The target was a DUF3093 domain-containing protein from Micromonosporaceae.

Target sequence: MAPQYQERLFLPWWLWLAALGLSGLLAGELHMGAPGLREWLPYAIIFPLTIGGAAWLGRLKVSVADGELRVDDARLPVKFIGDVTPLDPAARRDVLGVHAHPLAFVVQRPWVPGAVMVTLTDPADPTPYWVVSTRRPEALAAAITAAR

Starting minibinder sequence: LIILIIIAISLHIYLYYKYFKVYEEKKKKGEEEKEELEKELYKLFIKILRTHFTIVILLIILFIEENQ

A model of the two together, with the target as the first chain:
């Protein structure tokens, strides 16, 4: 059955441009200072490392499928979800700040501005809530609610 | 933190200017004088790399502070 909601928290395009630009500059500096190297060699090494690293940083997946909220390897059956609260960046900062619960499950990425907070109703689970980064807090909240 | 980033970028640009100035002087000299100028170019190259990584680290710190 296809997932009801799916999102990857990849790096935004402007971070990709910044990473590639700084990597190109570094490769040029290495060629300038080590003239015995072939012109292309610093670029051939540095760019794959940059591309691989940037892709790796953005690998996190958030989905709603098969009656579960899935965040990377973590699964939360929607039957244990109580309140679903979409958070804009200001509200996320408040929730993660001075009022953050030490047992809360938090999955945050600094390049992703929004989030959703979900409360747990499982009495056997000491986790009071999850906070999950998302670019589409309202859409993720609606998907969770629809799957309950 | 922004002031430090501006200082680091200004230093980085100055080191490039000095590197190319010394490089052009090396092209005009004989074999004996070239060795001393190559030693200076290597010192400048290391400083350019250090400043590059300093700028990257400062930019990462700024990004994290702005997205807390």
């Amino acid at each position: 059955m296809a997932p009801q909601y799916q999102e990857r928290l990849f790096l935004p395009w402007w971070l990709w441009l910044a990473a590639l630009g700084l990597s190109g500059l570094l490769a040029g500096e290495l060629h300038m200072g080590a003239p015995g190297l072939r012109e292309w060699l610093p670029y051939a090494i540095i760019f794959p490392l940059t591309i691989g690293g940037a892709a790796w940083l953005g690998r996190l997946k958030v989905s709603v499928a098969d009656g579960e909220l899935r965040v990377d390897d973590a699964r939360l059956p929607v039957k244990f979800i109580g309140d679903v609260t979409p958070l804009d960046p200001a509200a996320r900062r408040d929730v993660l700040g001075v009022h953050a619960h030490p047992l809360a499950f938090v999955v945050q990425r600094p390049w992703v501005p929004g989030a959703v907070m979900v409360t747990l109703t499982d009495p056997a689970d000491p986790t009071p809530y999850w906070v999950v980064s998302t670019r589409r807090p309202e859409a993720l909240a609606a998907a969770i609610t629809a799957a309950r | 933190l922004i002031i430090l980033i501006i200082i680091a970028i200004s230093l980085h640009i100055y080191l490039y200017y000095k590197y190319f100035k010394v490089y052009e002087e090396k092209k005009k000299k004989g074999e004996e004088e070239k060795e001393e100028l190559e030693k200076e170019l290597y010192k400048l190259f290391i400083k350019i790399l250090r400043t590059h990584f300093t700028i990257v680290i400062l930019l990462i710190i700024l990004f994290i502070e702005e997205n807390q």

All structures and binding outcomes described here were computed, and none rests on an experimental measurement.

The first mutant changed binder histidine 12 to leucine and phenylalanine 63 to glutamine. His12 had hydrogen-bonded to target Glu29, while Phe63 had rested against target Trp14, Leu15, Pro110 and Trp111. The pair was predicted to impair binding severely, and no reliable complex emerged. Leucine cannot hydrogen-bond through its side chain, and polar glutamine suits a hydrophobic patch poorly, so either could have been responsible.

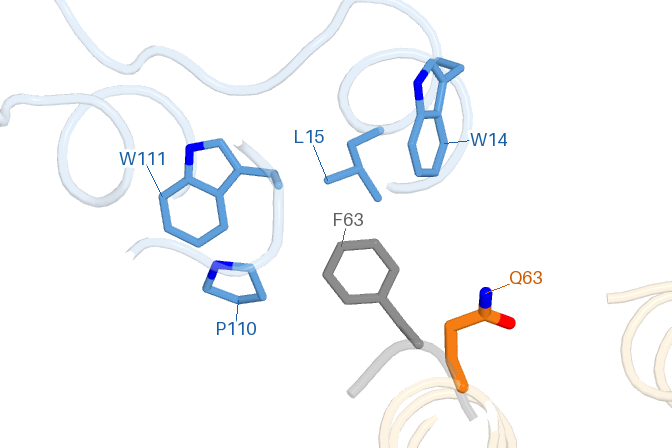
Phenylalanine 63 to glutamine, overlaid on the earlier pose near target Trp14, Leu15, Pro110 and Trp111, with the old side chain gray, the new one orange and target residues blue. Each close-up shows one of several predicted models, with close polar atoms joined by dashes; the description keeps to bonds found in a majority of the models.

The next mutant changed binder phenylalanine 45 and leucine 49 to aspartate, phenylalanine 63 to tyrosine and glutamine 68 to serine. Phe45 and Leu49 had covered target Leu30, Phe45 also met Gly33, Phe63 occupied the tryptophan patch, and the Gln68 backbone bonded to target Arg93. Predicted binding fell sharply, leaving the binder's placement uncertain. Carboxylates beside a leucine, and near acidic Glu29, were plausibly unfavorable.

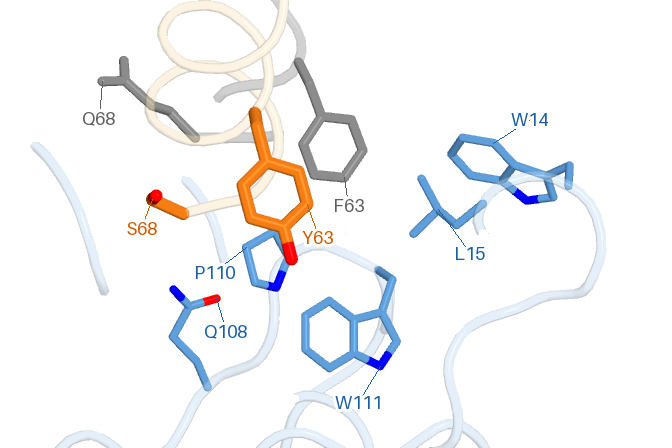
Phenylalanine 63 to tyrosine and glutamine 68 to serine, with target Trp14, Leu15, Gln108, Pro110 and Trp111.

Binder phenylalanine 20 to glutamate, phenylalanine 63 to isoleucine, asparagine 67 to lysine and glutamine 68 to arginine were then combined. The original residues had contacted target Met32, the tryptophan patch, Pro110 and Arg93, respectively. This set was predicted to impair binding greatly and gave no dependable pose. Lost aromatic packing may have contributed, as may positive charges near target Arg92 and Arg93.

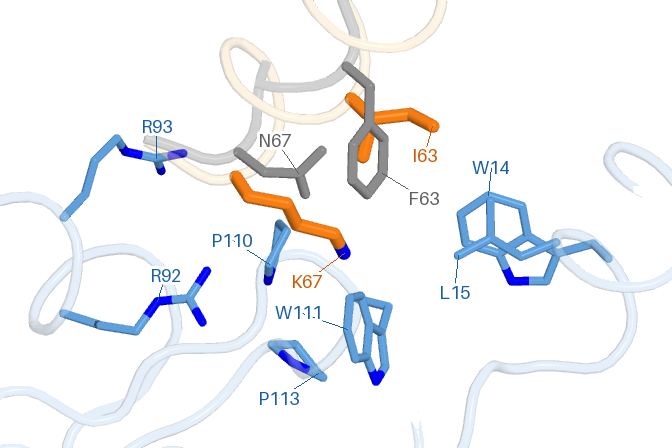
Asparagine 67 to lysine and phenylalanine 63 to isoleucine, with target Trp14, Arg92, Arg93, Pro110 and Trp111.

Another mutant changed binder phenylalanine 20 to histidine, phenylalanine 45 to leucine, leucine 49 to valine and valine 56 to alanine. These positions had lain against target Met32, Leu30, Gly33 and Leu22. The substitutions were predicted to impair binding. His20 and Ala56 made no consistent contact, Leu45 retained only Gly33, and Val49 merely grazed the target, suggesting that the smaller side chains left its hydrophobic surface poorly covered.

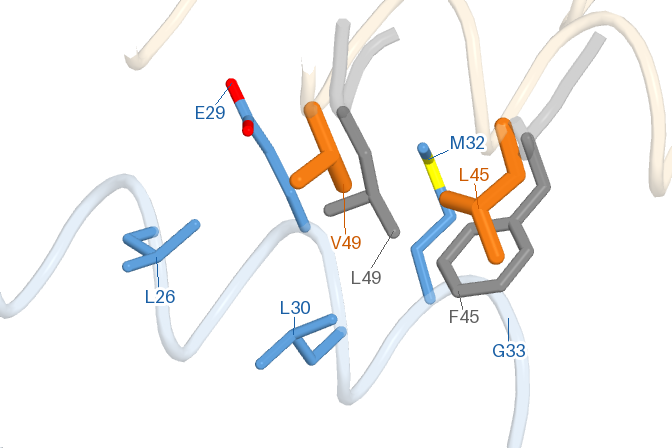
Phenylalanine 45 to leucine and leucine 49 to valine, with target Leu26, Glu29, Leu30 and Gly33.

Binder tyrosine 19 to phenylalanine, leucine 59 to alanine, phenylalanine 63 to isoleucine and asparagine 67 to glutamate followed. Tyr19 had packed against target Met32 and bonded to its backbone, Leu59 had brushed Leu22, and Phe63 and Asn67 had shared Pro110. A large loss of binding was predicted, with no settled arrangement of the chains. Removing the Phe63 ring was one possible cause.

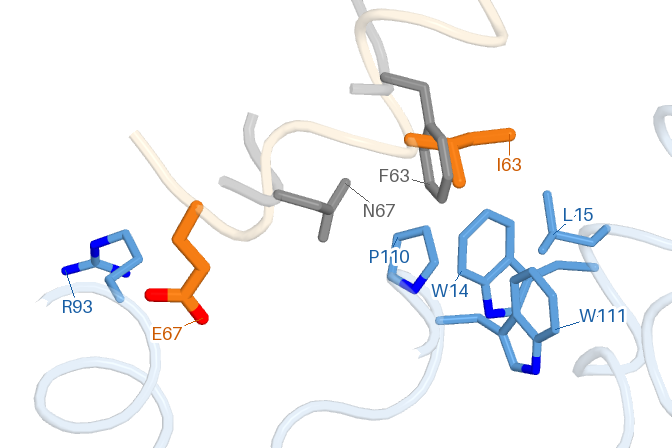
Phenylalanine 63 to isoleucine and asparagine 67 to glutamate, with target Trp14, Leu15, Arg93, Pro110 and Trp111.

The next mutant paired binder leucine 59 to asparagine with phenylalanine 63 to leucine, altering the marginal contact with target Leu22 and the tryptophan patch. It too was predicted to impair binding heavily and could not be placed reliably. Because Leu59 had made little contact, suspicion fell on position 63, where hydrophobicity without a flat ring may have been insufficient.

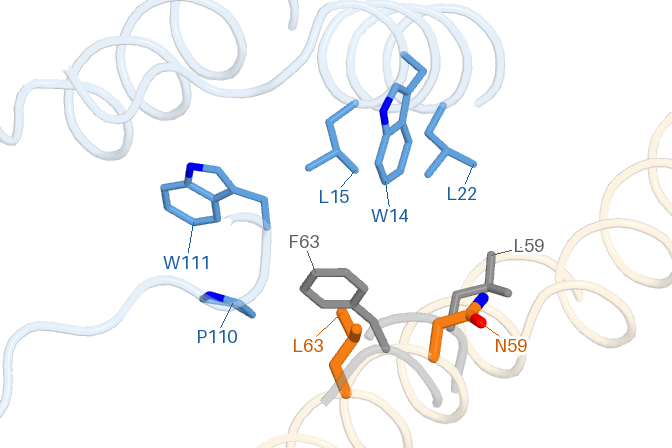
Phenylalanine 63 to leucine and leucine 59 to asparagine, with target Trp14, Leu15, Leu22, Pro110 and Trp111.

Binder tyrosine 16 to histidine was tested with phenylalanine 45 to asparagine. Tyr16 had bonded to target Glu29 and packed against it and Met32, while Phe45 had covered Leu30 and Gly33. The mutant was predicted to improve binding and became the best design so far. His16 kept the Glu29 interactions, and Asn45 bonded to the Glu29 backbone while staying against Gly33. Binder Leu49 gained packing against Glu29, although Phe20 and Val56 lost theirs against Met32 and Leu22. The added hydrogen bond may have outweighed these losses, but neither substitution was tested alone.

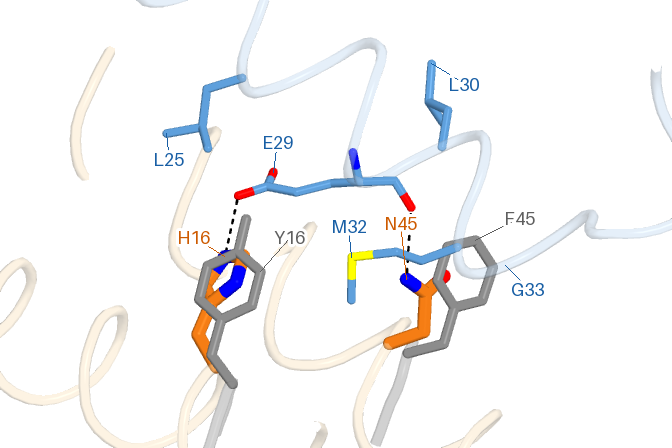
Tyrosine 16 to histidine and phenylalanine 45 to asparagine, with target Leu25, Glu29, Leu30, Met32 and Gly33.

On this new background, binder histidine 12 to tyrosine and asparagine 45 to serine replaced residues bonded to the side chain and backbone of target Glu29, respectively. Binding was predicted to suffer badly. Tyr12 bonded to and packed against Glu29, but binder His16 lost its hold there, and Ser45 only skimmed Met32 and Gly33. Renewed packing of binder Val56 against Leu22 did not compensate. The bulkier tyrosine may have displaced His16, and serine was probably too short to reach the backbone.

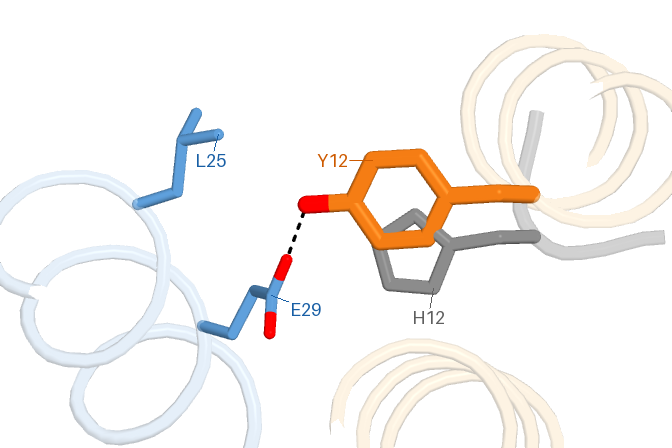
Histidine 12 to tyrosine, with target Leu25 and Glu29.

The following mutant changed binder histidine 12 to leucine, leucine 49 to serine, phenylalanine 53 to valine and phenylalanine 63 to leucine. The old residues had engaged target Glu29, Leu30, Leu26 and the tryptophan patch. The combination was predicted to impair binding drastically, and no credible pose remained. Polar and hydrophobic contacts were altered together, so no single cause could be assigned.

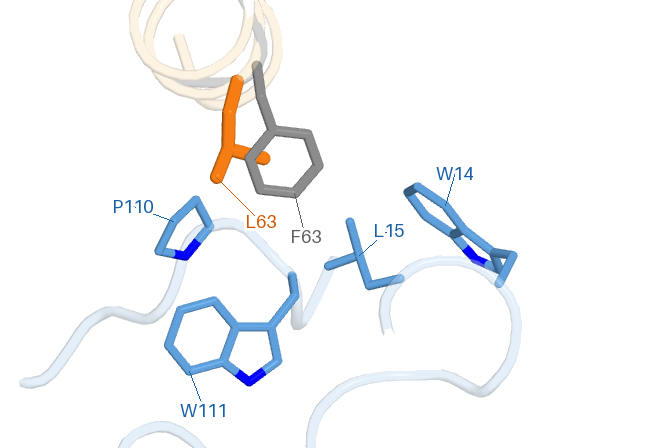
Phenylalanine 63 to leucine, overlaid on the earlier pose, with target Trp14, Leu15, Pro110 and Trp111.

Binder tyrosine 19 to histidine came with glutamate 66 to aspartate. Tyr19 had bonded to the backbone of target Met32, and the Glu66 backbone to target Arg93. Together they were predicted to impair binding. His19 still packed against Met32 without the hydrogen bond, and Asp66 had no steady partner. A smaller, more polar ring may have suited methionine less well, or the lost Arg93 contact may have mattered.

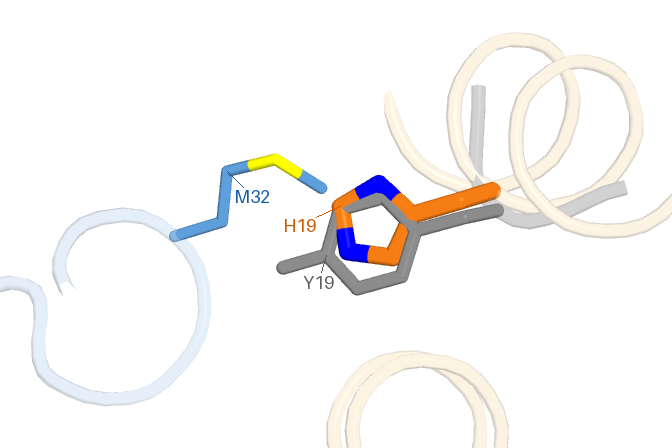
Tyrosine 19 to histidine, with target Met32.

Next came binder valine 56 to leucine and phenylalanine 63 to isoleucine. Val56 had only grazed target Leu22, whereas Phe63 had spanned the tryptophan patch. The predicted impairment was large. Leu56 made no better contact, Ile63 kept just a faint touch on Pro110, and the backbone of binder Asn67 lost its bond to target Arg92. This suggested that the phenyl ring had anchored that end of the helix.

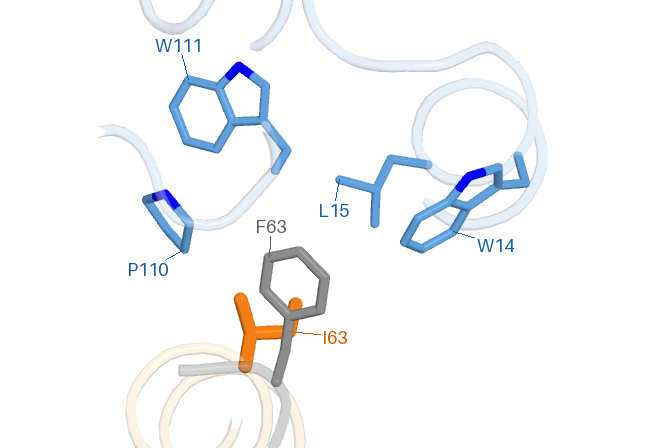
Phenylalanine 63 to isoleucine, with target Trp14, Leu15, Pro110 and Trp111.

A further mutant changed binder isoleucine 48 to lysine and asparagine 67 to phenylalanine. Ile48 had packed against target Glu29, while Asn67 had met Pro110 and bonded through its backbone to Arg92. These substitutions were predicted to impair binding strongly, with no trustworthy complex. Any attraction between lysine and Glu29 was apparently insufficient, and phenylalanine may have crowded the target's loop.

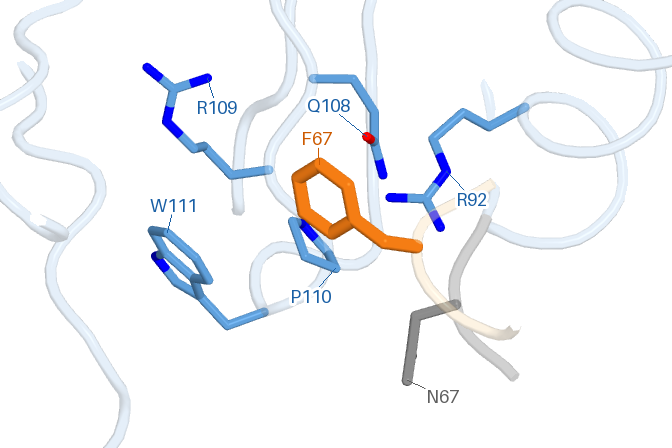
Asparagine 67 to phenylalanine, overlaid on the earlier pose, with target Arg92, Gln108, Pro110 and Trp111.

Binder leucine 49 to aspartate was combined with glutamate 66 to lysine. Leu49 had lain against target Glu29 and Leu30, and the Glu66 backbone had bonded to Arg93. Predicted binding deteriorated markedly, and the pose was unresolved. Each substitution put a charge near a like charge on the target, making repulsion a likely contributor.

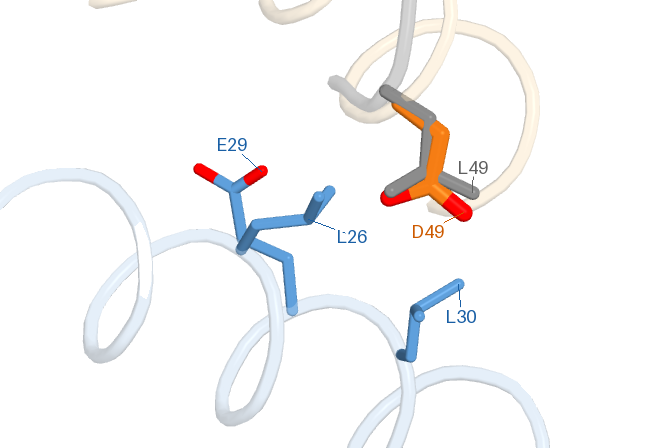
Leucine 49 to aspartate, with target Leu26, Glu29 and Leu30.

The next mutant changed binder tyrosine 19 to phenylalanine, glycine 30 to proline, leucine 49 to isoleucine and isoleucine 61 to lysine. Tyr19 had contacted target Met32, Leu49 had contacted Glu29 and Leu30, and the other two had no consistent partners. It was predicted to improve binding and became the best design so far. Phe19 kept the Met32 packing without the hydrogen bond, Ile49 retained Leu30, and binder His52 gained packing against target Leu22. These contacts did not clearly explain the gain. Pro30 and Lys61 stayed off the interface, but might have stiffened the binder's loop and made its surface more polar.

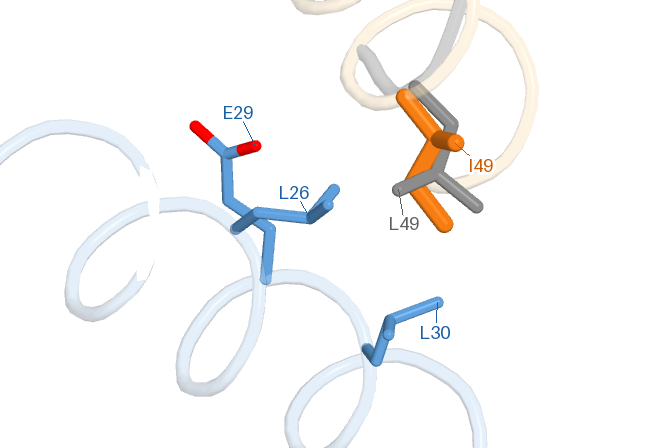
Leucine 49 to isoleucine, with target Leu26, Glu29 and Leu30.

From that design, binder histidine 16 to phenylalanine and phenylalanine 19 to tyrosine altered residues contacting target Glu29 and Met32, respectively. Predicted binding was essentially unchanged, and the substitutions were not kept. Phe16 packed against both target residues but made no hydrogen bond, Tyr19 restored the bond to the Met32 backbone, and binder Ile49 gained contact with Glu29. Gains and losses may have balanced.

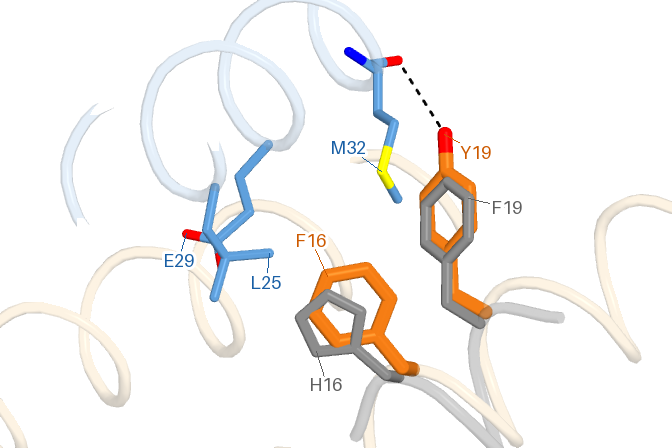
Histidine 16 to phenylalanine and phenylalanine 19 to tyrosine, with target Leu25, Glu29 and Met32.

Another mutant changed binder phenylalanines 53 and 63 to tyrosine, asparagine 67 to aspartate and glutamine 68 to histidine. Phe53 had covered target Leu26 and Phe63 the tryptophan patch. Asn67 had met Pro110 and made backbone bonds to Arg92 and Gln108, while Gln68 had brushed Arg92 and Arg93. The set was predicted to impair binding greatly. Tyr63 preserved the patch contacts and His68 remained marginal, but Tyr53 lost Leu26, and Asp67 traded the earlier contacts for a salt bridge with Arg92. Those losses probably outweighed the new charge pair.

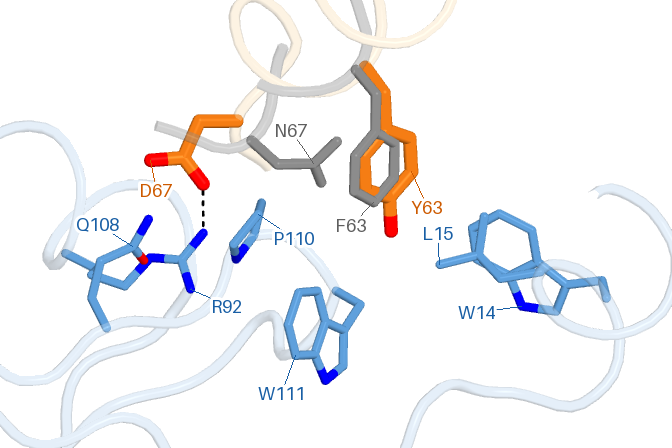
Phenylalanine 63 to tyrosine and asparagine 67 to aspartate, with target Trp14, Arg92, Gln108, Pro110 and Trp111.

The best design overall carried His16, Phe19, Pro30, Asn45, Ile49 and Lys61. It was predicted to bind far better than the starting design, with a confidently modelled interface.

Final sequence: LIILIIIAISLHIYLHYKFFKVYEEKKKKPEEEKEELEKELYKLNIKIIRTHFTIVILLIKLFIEENQ

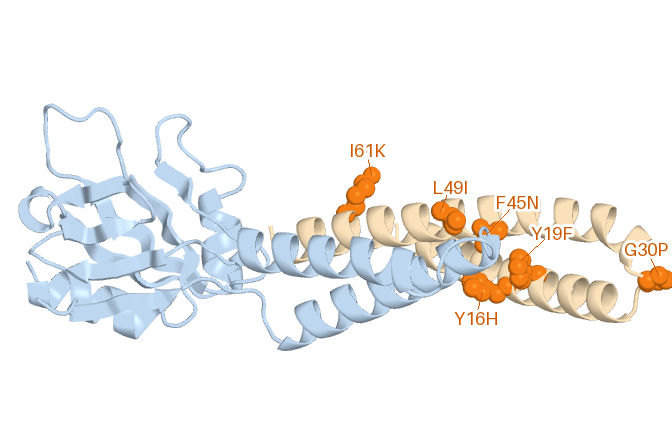
The final complex, with the target pale blue, the binder pale orange and side chains differing from the start as orange spheres.

The predictions favored surrounding target Glu29 with hydrogen-bonding partners: binder His12, His16 and His52 at its side chain and Asn45 at its backbone, with Ile48 packed alongside. His52 also bonded to the Leu22 backbone and covered Leu22, Leu25 and Leu26. Hydrophobic target residues were best matched by phenylalanine or tyrosine at binder position 19 against Met32, isoleucine or leucine at 49 against Leu30, and Phe53 against Leu26. At the far end, the models favored Phe63 against target Trp14, Leu15, Pro110 and Trp111, with Asn67 beside Pro110, Arg92 and Gln108.

They disfavored replacing His12, Phe63 or Asn67, putting small or acidic residues at position 49, and adding positive charge near the target's arginines. Because every mutant combined substitutions, these preferences remained inferences rather than isolated effects.